The target was ImmR, an HTH-type transcriptional regulator from Bacteroidota, and the sequence used may be one domain of the protein. Its binding site combined residues from several helices with nearby loops and the C-terminal end of the chain. The binder was a nanobody (VHH), numbered here sequentially rather than by an antibody scheme.

Target sequence: METQALKELGRIIREKREEKGLTQIEVADKAELDRNYIGMVERGERNPSYLSLIKIAKGLNITVDQLIKP

Starting nanobody: QVQLVESVGGLVQPGDSLRLSCAASGPTSSIKGVAWFRQVPGKEREFVSHINRNGLIIYADSVEGRFTISRDSAKRTVYLQMNTLAPEDTAAYYCAAMTGGFRYLFEVIGYDSWGQGTLVTVSS

Backbone model:
């Protein structure tokens, strides 16, 4: 079951990606993740693991802290 | 100061389950997130799982699918349900709270309140 927290995380990732002018494929390539994975996370369809979040943040050239609100 | 007390751990067999609790007291409304870390002697504490105030949950890859973090806000308690335990899960487990800021979610320095630690041993 998807949670509001997963939807919010996906929204923030999309926002940061769009601010950087990057496509989902470009982020996935930079993060060394499957090309469909970014889209699934942005839609709240995947709960990224610790390492996946670090990779996404690196692909966006931001810190993980910028993806998660308290 | 926020104070954290972990439940007693235990000695279990591979494949067993064990549930840890982390009871918080003091100014618990200041808690922005709670994490579990674990430490094998001679190694650095390593991230296990995090739950923030908004209910976002993150797991280390080595425990995802086997461990579940949860929170009972009425009891001011965070739990770690550990299923399918393996000898590699043997460690001292610590709960930690983030109250001063909301940064470094996966690192020890991000957490300013710590439990005493509890030993979980999975026989080999």
């Amino acid at each position: 079951m998807e949670t509001q927290a997963l939807k919010e995380l996906g929204r923030i990732i999309r926002e940061k990606r769009e601010e950087k002018g990057l496509t989902q494929i470009e982020v996935a390539d930079k993060a060394e993740l499957d090309r469909n994975y970014i889209g699934m996370v942005e839609r709240g369809e995947r709960n990224p693991s610790y390492l996946s979040l670090i990779k996404i943040a690196k692909g966006l050239n931001i810190t993980v802290d910028q993806l998660i609100k308290p | 100061q926020v104070q954290l007390v972990e439940s007693v751990g235990g000695l279990v067999q591979p494949g067993d389950s064990l549930r840890l609790s982390c009871a918080a007291s003091g100014p618990t409304s200041s808690i922005k997130g709670v994490a579990w870390f674990r430490q094998v002697p001679g190694k650095e504490r390593e991230f296990v799982s995090h739950i923030n105030r908004n209910g976002l949950i993150i797991y280390a890859d080595s425990v995802e699918g086997r461990f579940t973090i949860s929170r009972d806000s009425a009891k001011r308690t965070v739990y770690l349900q550990m299923n399918t335990l393996a000898p590699e899960d043997t460690a001292a487990y610590y709960c930690a709270a983030m109250t001063g800021g909301f940064r470094y979610l996966f690192e020890v320095i991000g957490y300013d309140s710590w439990g005493q630690g509890t030993l979980v041993t999975v026989s080999s």

All structures were predicted, and the binding outcomes were computed from them rather than measured. Each candidate was made from the parent, meaning the best design so far, and compared with it.

In the starting model, the nanobody's CDR2 reached target Ala5 and Leu9, the stretch from Asn47 to Leu53, and the tail from Ile68 to Pro70. CDR3 shared that tail and also met target Tyr50, Ile54, Val64 and Asp65. From the framework, Phe47 and Asp61 contacted the target between Ser49 and Leu51.

The first candidate, I58P in CDR2, was predicted to impair binding. Binder Ile58 had rested against target Tyr50 and Leu53, whereas the proline variant could not be placed reliably. Its neighbours Ile57 and Tyr59 both hydrogen-bonded to the target through their backbones, so proline may have distorted that strand as well as changing a hydrophobic contact.

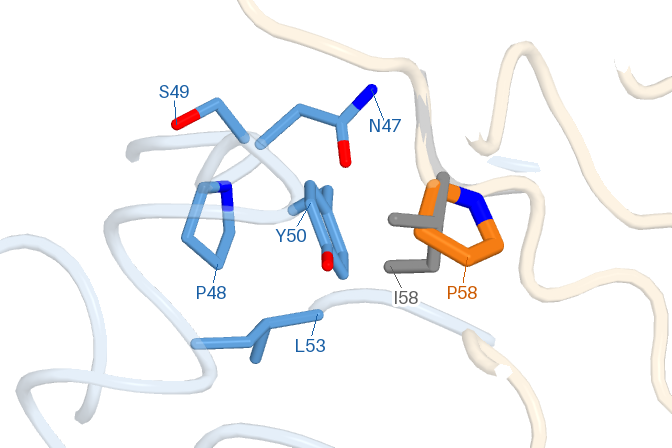
I58P near target Asn47, Tyr50 and Leu53, with the old side chain in gray, the new one in orange and target residues in blue. Each close-up shows one of several predicted models, with close polar atoms joined by dashes; a bond that most other predictions lack is treated as absent in the text.

With R103K in CDR3, predicted binding was essentially unchanged, and the parent was kept. Binder Arg103 had lain against target Asp65 and formed a salt bridge with it. Lysine preserves the positive charge, which may explain the tolerance, but the model was too uncertain to show whether the bridge survived.

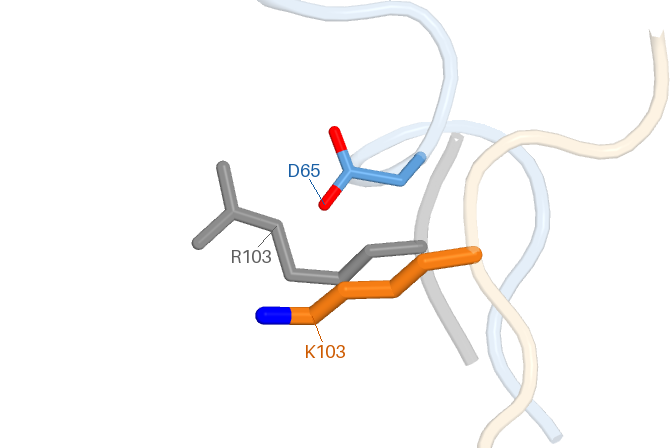
R103K beside target Asp65.

Computed binding went down with Y104L in CDR3. Binder Tyr104 had hydrogen-bonded to target Asp65 through its backbone, and no dependable arrangement emerged for the variant. Leucine could in principle offer the same backbone bond, so that contact alone did not explain the loss.

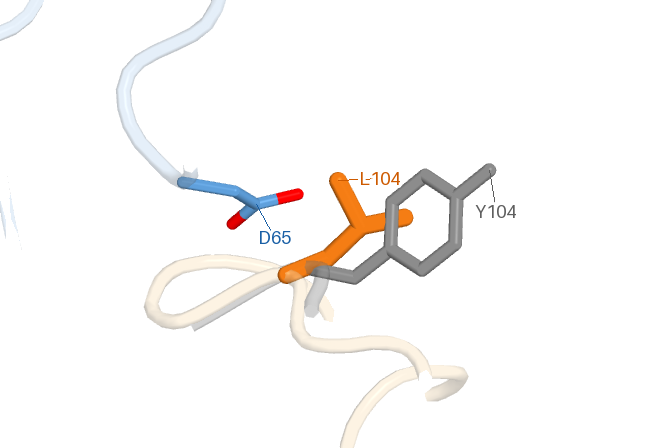
Y104L laid onto the parent's pose, near target Asp65.

M98I, also in CDR3, improved the modelled interface and was carried forward. Neither methionine nor isoleucine touched the target consistently, and two packing contacts disappeared: binder Arg103 with target Asp65, and binder Phe106 with target Ile54. The contacts therefore did not account for the gain. One possibility is that the less flexible, beta-branched isoleucine helped shape the loop.

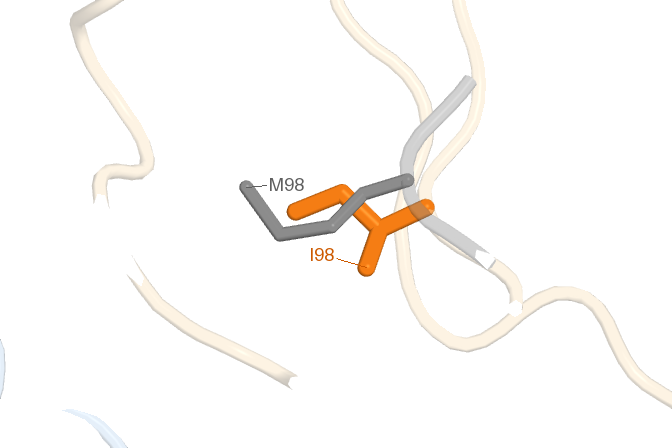
M98I, with no target residue close enough to be drawn.

Predicted binding was reduced by F102K in CDR3. The ring of binder Phe102 had covered target Ile68, Lys69 and Pro70, while lysine only grazed Pro70. Binder Asn52, Ile98 and Leu105 gained contact with that proline, without making up the difference. A flexible, charged side chain was probably a poor substitute against a largely nonpolar tail that already held a lysine.

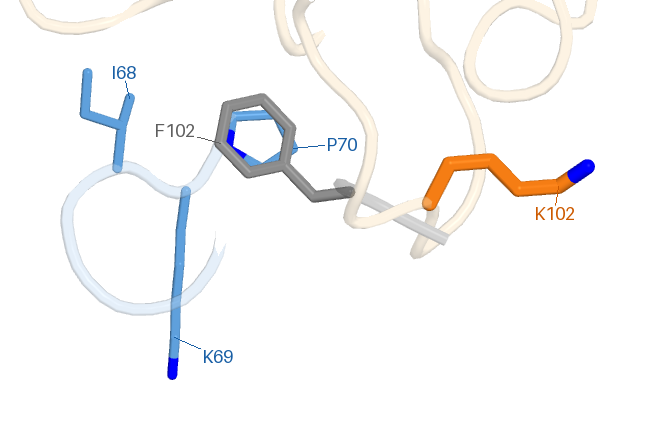
F102K beside target Ile68, Lys69 and Pro70.

The CDR3 pair Y104R+L105F was predicted to improve binding greatly, and this candidate became the parent. Binder Arg104 formed a salt bridge with target Asp65, where tyrosine had made a backbone hydrogen bond. Binder Phe105 kept leucine's contact with target Ile68, and added both packing and a backbone hydrogen bond to Asp65. Elsewhere, binder Arg103 reached target Pro70, while binder Leu56 left target Ala5 and binder Phe102 left target Ile68 and Lys69. Charge pairing and a broader nonpolar surface were both plausible contributors, but neither mutation was tested alone.

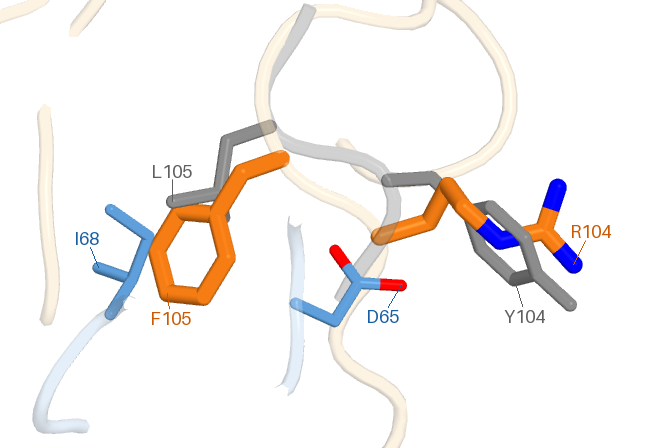
Y104R+L105F with target Asp65 and Ile68.

At the same positions, R104G+F105L made the modelled interface deteriorate sharply. Glycine lost the salt bridge and scarcely reached target Asp65. Leucine lay against target Ile68 and Pro70 but lacked phenylalanine's packing and backbone bond at Asp65. Binder Phe102 picked up target Asp65 and Pro70, while binder Arg103 and Phe106 lost target Pro70 and Leu53, respectively. A weaker hold on Asp65 and the extra flexibility of glycine may both have mattered.

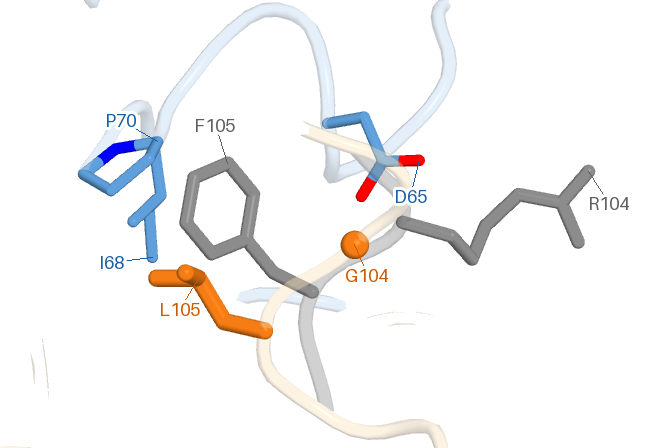
R104G+F105L with target Asp65, Ile68 and Pro70.

For N52F+G55H in CDR2, computed binding went down. Binder Asn52 had hydrogen-bonded to the backbone of target Lys69, and phenylalanine leaned on Ile68 instead. Histidine, like the glycine before it, only brushed target Glu2 and Ala5, now along with Met1. Binder Leu56 lost target Leu9, and both the Arg104 salt bridge and the Phe105 backbone bond to target Asp65 disappeared. The added bulk may have shifted the nanobody, though the two mutations' effects could not be separated.

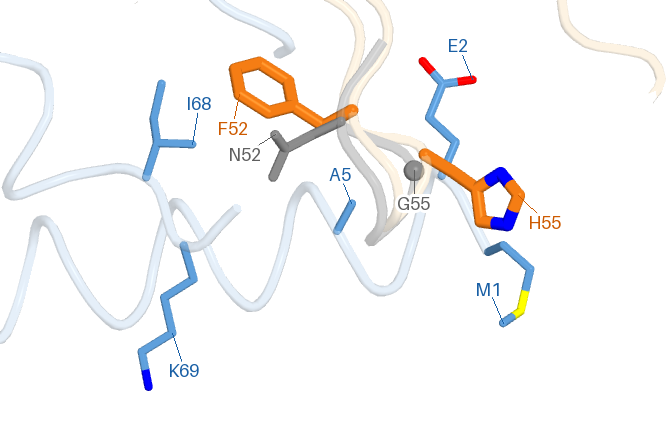
N52F+G55H near target Met1, Glu2, Ala5, Ile68 and Lys69.

F106L in CDR3 was predicted to impair binding. Binder Phe106 had spanned a hydrophobic patch of target Tyr50, Leu53, Val64 and Ile68, and leucine reached all of these except Leu53. The salt bridge from binder Arg104 to target Asp65 was also lost, although binder Lys32 gained contact with target Pro70. Hydrophobicity alone seemed insufficient here, with the larger, flat ring probably filling the patch better.

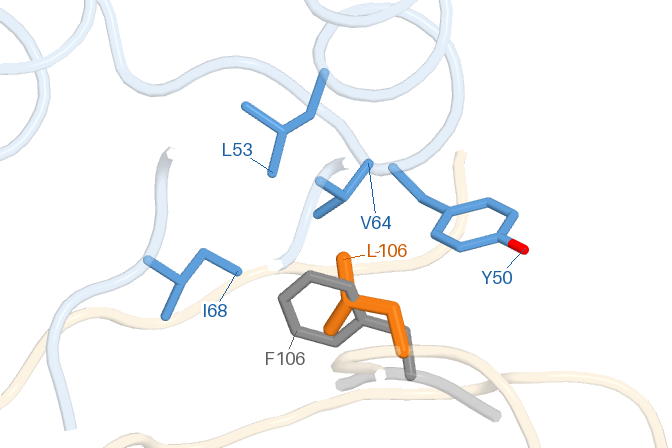
F106L among target Tyr50, Leu53, Val64 and Ile68.

With N52L in CDR2, computed binding went up, and the mutation joined the parent. Leucine gave up the hydrogen bond to the backbone of target Lys69 and settled against Pro70. Binder Asn54 took over that bond, and both it and binder Phe105 gained contact with Pro70, which binder Arg103 left. The likely benefit was a nonpolar partner for the proline ring while the target backbone stayed hydrogen-bonded. The gain came despite loss of the salt bridge between binder Arg104 and target Asp65.

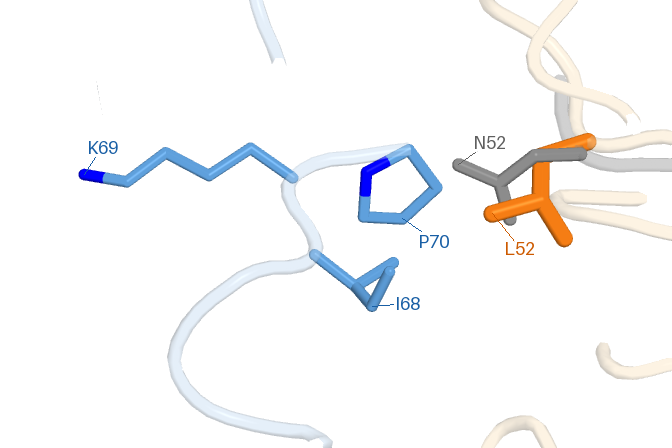
N52L beside target Ile68, Lys69 and Pro70.

L52P, at the same position, greatly reduced predicted binding. Leucine's contact with target Pro70 gave way to a complex with no trustworthy placement. Proline is also nonpolar, but it restricts the backbone and lacks an amide hydrogen, so it may have disrupted the shape of CDR2.

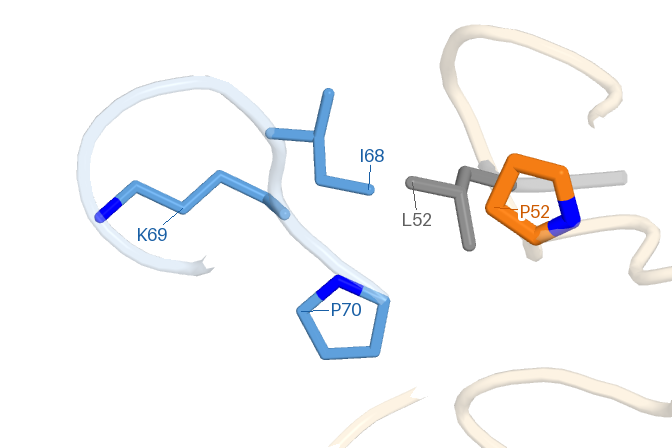
L52P near target Ile68, Lys69 and Pro70.

G55D in CDR2 left computed binding about level and was not kept. Binder Gly55 had made only glancing contact with target Glu2 and Ala5, and aspartate merely skimmed Ala5. The position appeared to lie at the rim of the interface, where a new charge could stay exposed to solvent.

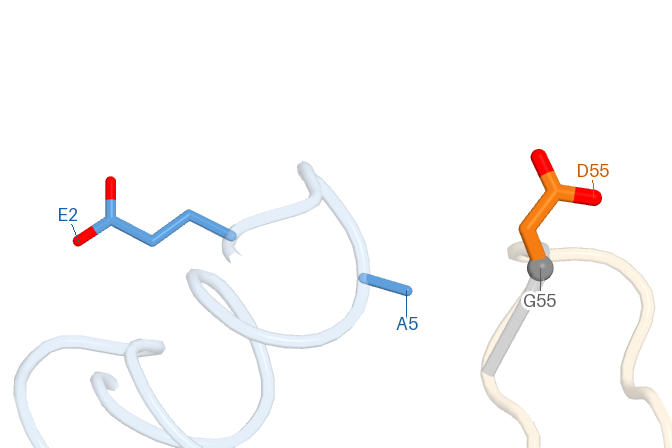
G55D near target Glu2 and Ala5.

Under G55A, the modelled interface held steady, so the parent stayed in place. Alanine had the same faint contacts with target Glu2 and Ala5 as glycine. Its methyl group apparently neither clashed nor buried enough surface to matter.

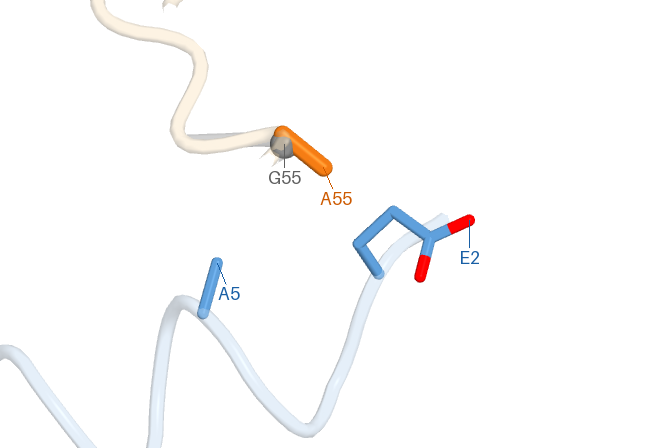
G55A near target Glu2 and Ala5.

N54D+R103Y, spanning CDR2 and CDR3, was predicted to impair binding severely. Binder Asn54 had bonded to the backbone of target Lys69 and touched Pro70, while binder Arg103 had bonded to the backbone of target Ile68. The candidate's position on the target was unresolved. Aspartate lacks asparagine's side-chain hydrogen-bond donor, and tyrosine removes arginine's charged donor group, so either mutation could have loosened the hold on the tail.

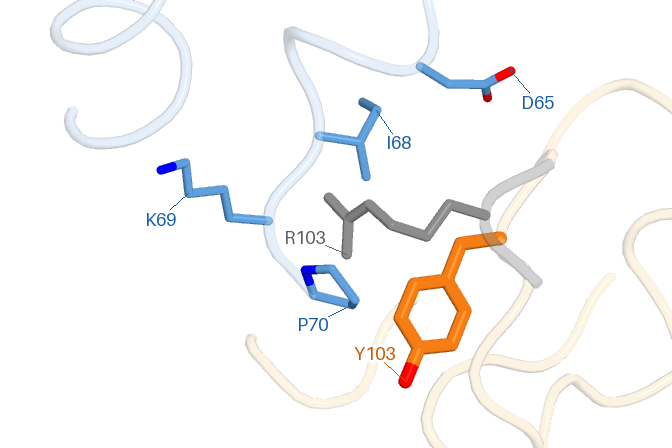
R103Y laid onto the parent's pose, near target Asp65, Ile68, Lys69 and Pro70.

The modelled interface deteriorated with Y59L+R104S. In CDR2, leucine retained tyrosine's backbone-to-backbone hydrogen bond with target Tyr50. In CDR3, serine hydrogen-bonded to target Asp65, which arginine had only grazed in this parent, and binder Glu107 no longer sat close to that like-charged residue. These changes looked harmless or helpful, and so left the decline unexplained.

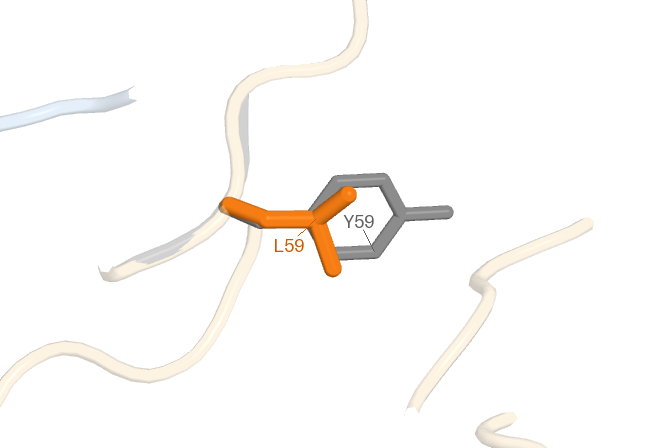
Y59L, with no target residue near enough to be shown.

Computed binding fell steeply with R104T in CDR3. Binder Arg104 had made little contact with target Asp65, yet the threonine variant found no reliable fit. So slight a contact did not explain so large an effect. Arginine may have contributed through its charge near Asp65, or beta-branched threonine may have suited the loop poorly.

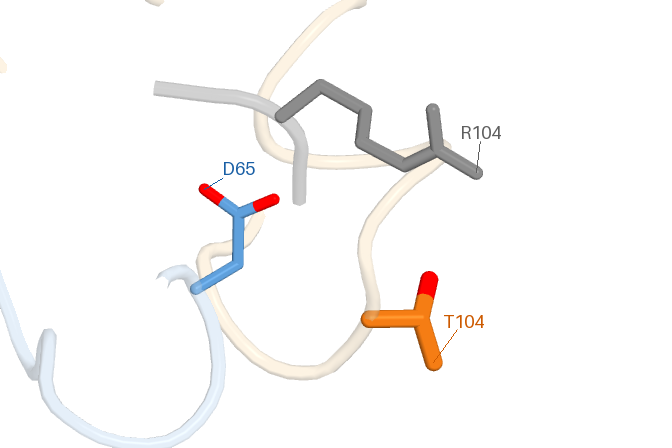
R104T laid onto the parent's pose, beside target Asp65.

For L52Y+R104K, predicted binding was much reduced. Tyrosine in CDR2 rested on target Ile68 instead of Pro70, while lysine in CDR3 stayed as marginal to target Asp65 as arginine had been. Binder Asn54 lost both its bond to target Lys69 and its contact with Pro70, and framework Glu64 left target Ser49. Phenylalanine at binder position 52 had also turned to Ile68, suggesting that aromatic rings fitted poorly there, although each came with a second mutation.

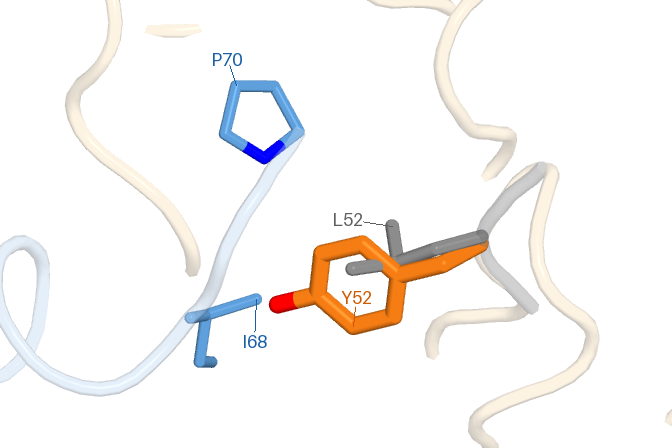
L52Y beside target Ile68 and Pro70.

N54D+F105R, in CDR2 and CDR3, caused a large deterioration of the modelled interface. Binder Asn54 had engaged target Lys69 and Pro70, and binder Phe105 had lain across target Asp65, Ile68 and Pro70, with a backbone bond to Asp65. The new complex was too uncertain for contacts to be assigned. Losing a hydrogen-bond donor or placing a charge on nonpolar surface could each have been responsible. Both candidates containing N54D fared far worse than the parent, but neither isolated it.

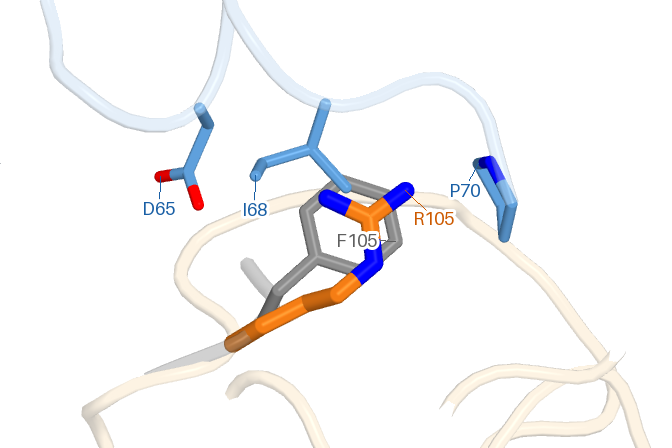
F105R laid onto the parent's pose, near target Asp65, Ile68 and Pro70.

The best design overall was N52L+M98I+Y104R+L105F. Its predicted binding was greatly improved over the starting nanobody, and its interface was modelled with confidence.

Final nanobody: QVQLVESVGGLVQPGDSLRLSCAASGPTSSIKGVAWFRQVPGKEREFVSHILRNGLIIYADSVEGRFTISRDSAKRTVYLQMNTLAPEDTAAYYCAAITGGFRRFFEVIGYDSWGQGTLVTVSS

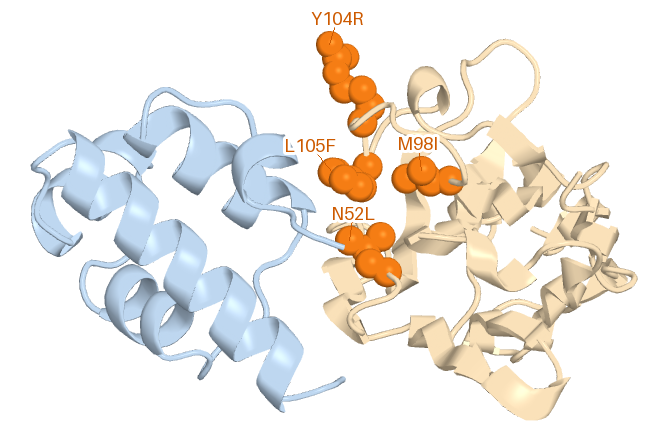
The whole final complex, with the target in pale blue, the binder in pale orange and the side chains that differ from the start as orange spheres.

For this target, the predictions favored nonpolar packing supported by backbone hydrogen bonds. At the target's tail, that meant an aliphatic binder Leu52 against Pro70, with the donor side chains of binder Asn54 and Arg103 bonding to the backbones of Lys69 and Ile68. In CDR3, they favored aromatic rings: Phe105 across target Asp65, Ile68 and Pro70, and Phe106 on target Tyr50, Val64 and Ile68. They also preferred binder Ile98 and Arg104, although neither made much direct contact in the final model. Around target Asn47 to Leu51, the best design retained packing from binder Phe47 and Ile58, backbone bonds from Ile57 and Tyr59, and hydrogen bonds from Asp61.

Binder position 55 accepted alanine or aspartate without predicted gain. The predictions argued against proline at binder positions 52 and 58, lysine at 102, leucine or threonine at 104, and leucine at 106. With less certainty, because the mutations came in pairs, they also disfavored an aromatic ring at 52, aspartate at 54, glycine or serine at 104, and arginine at 105.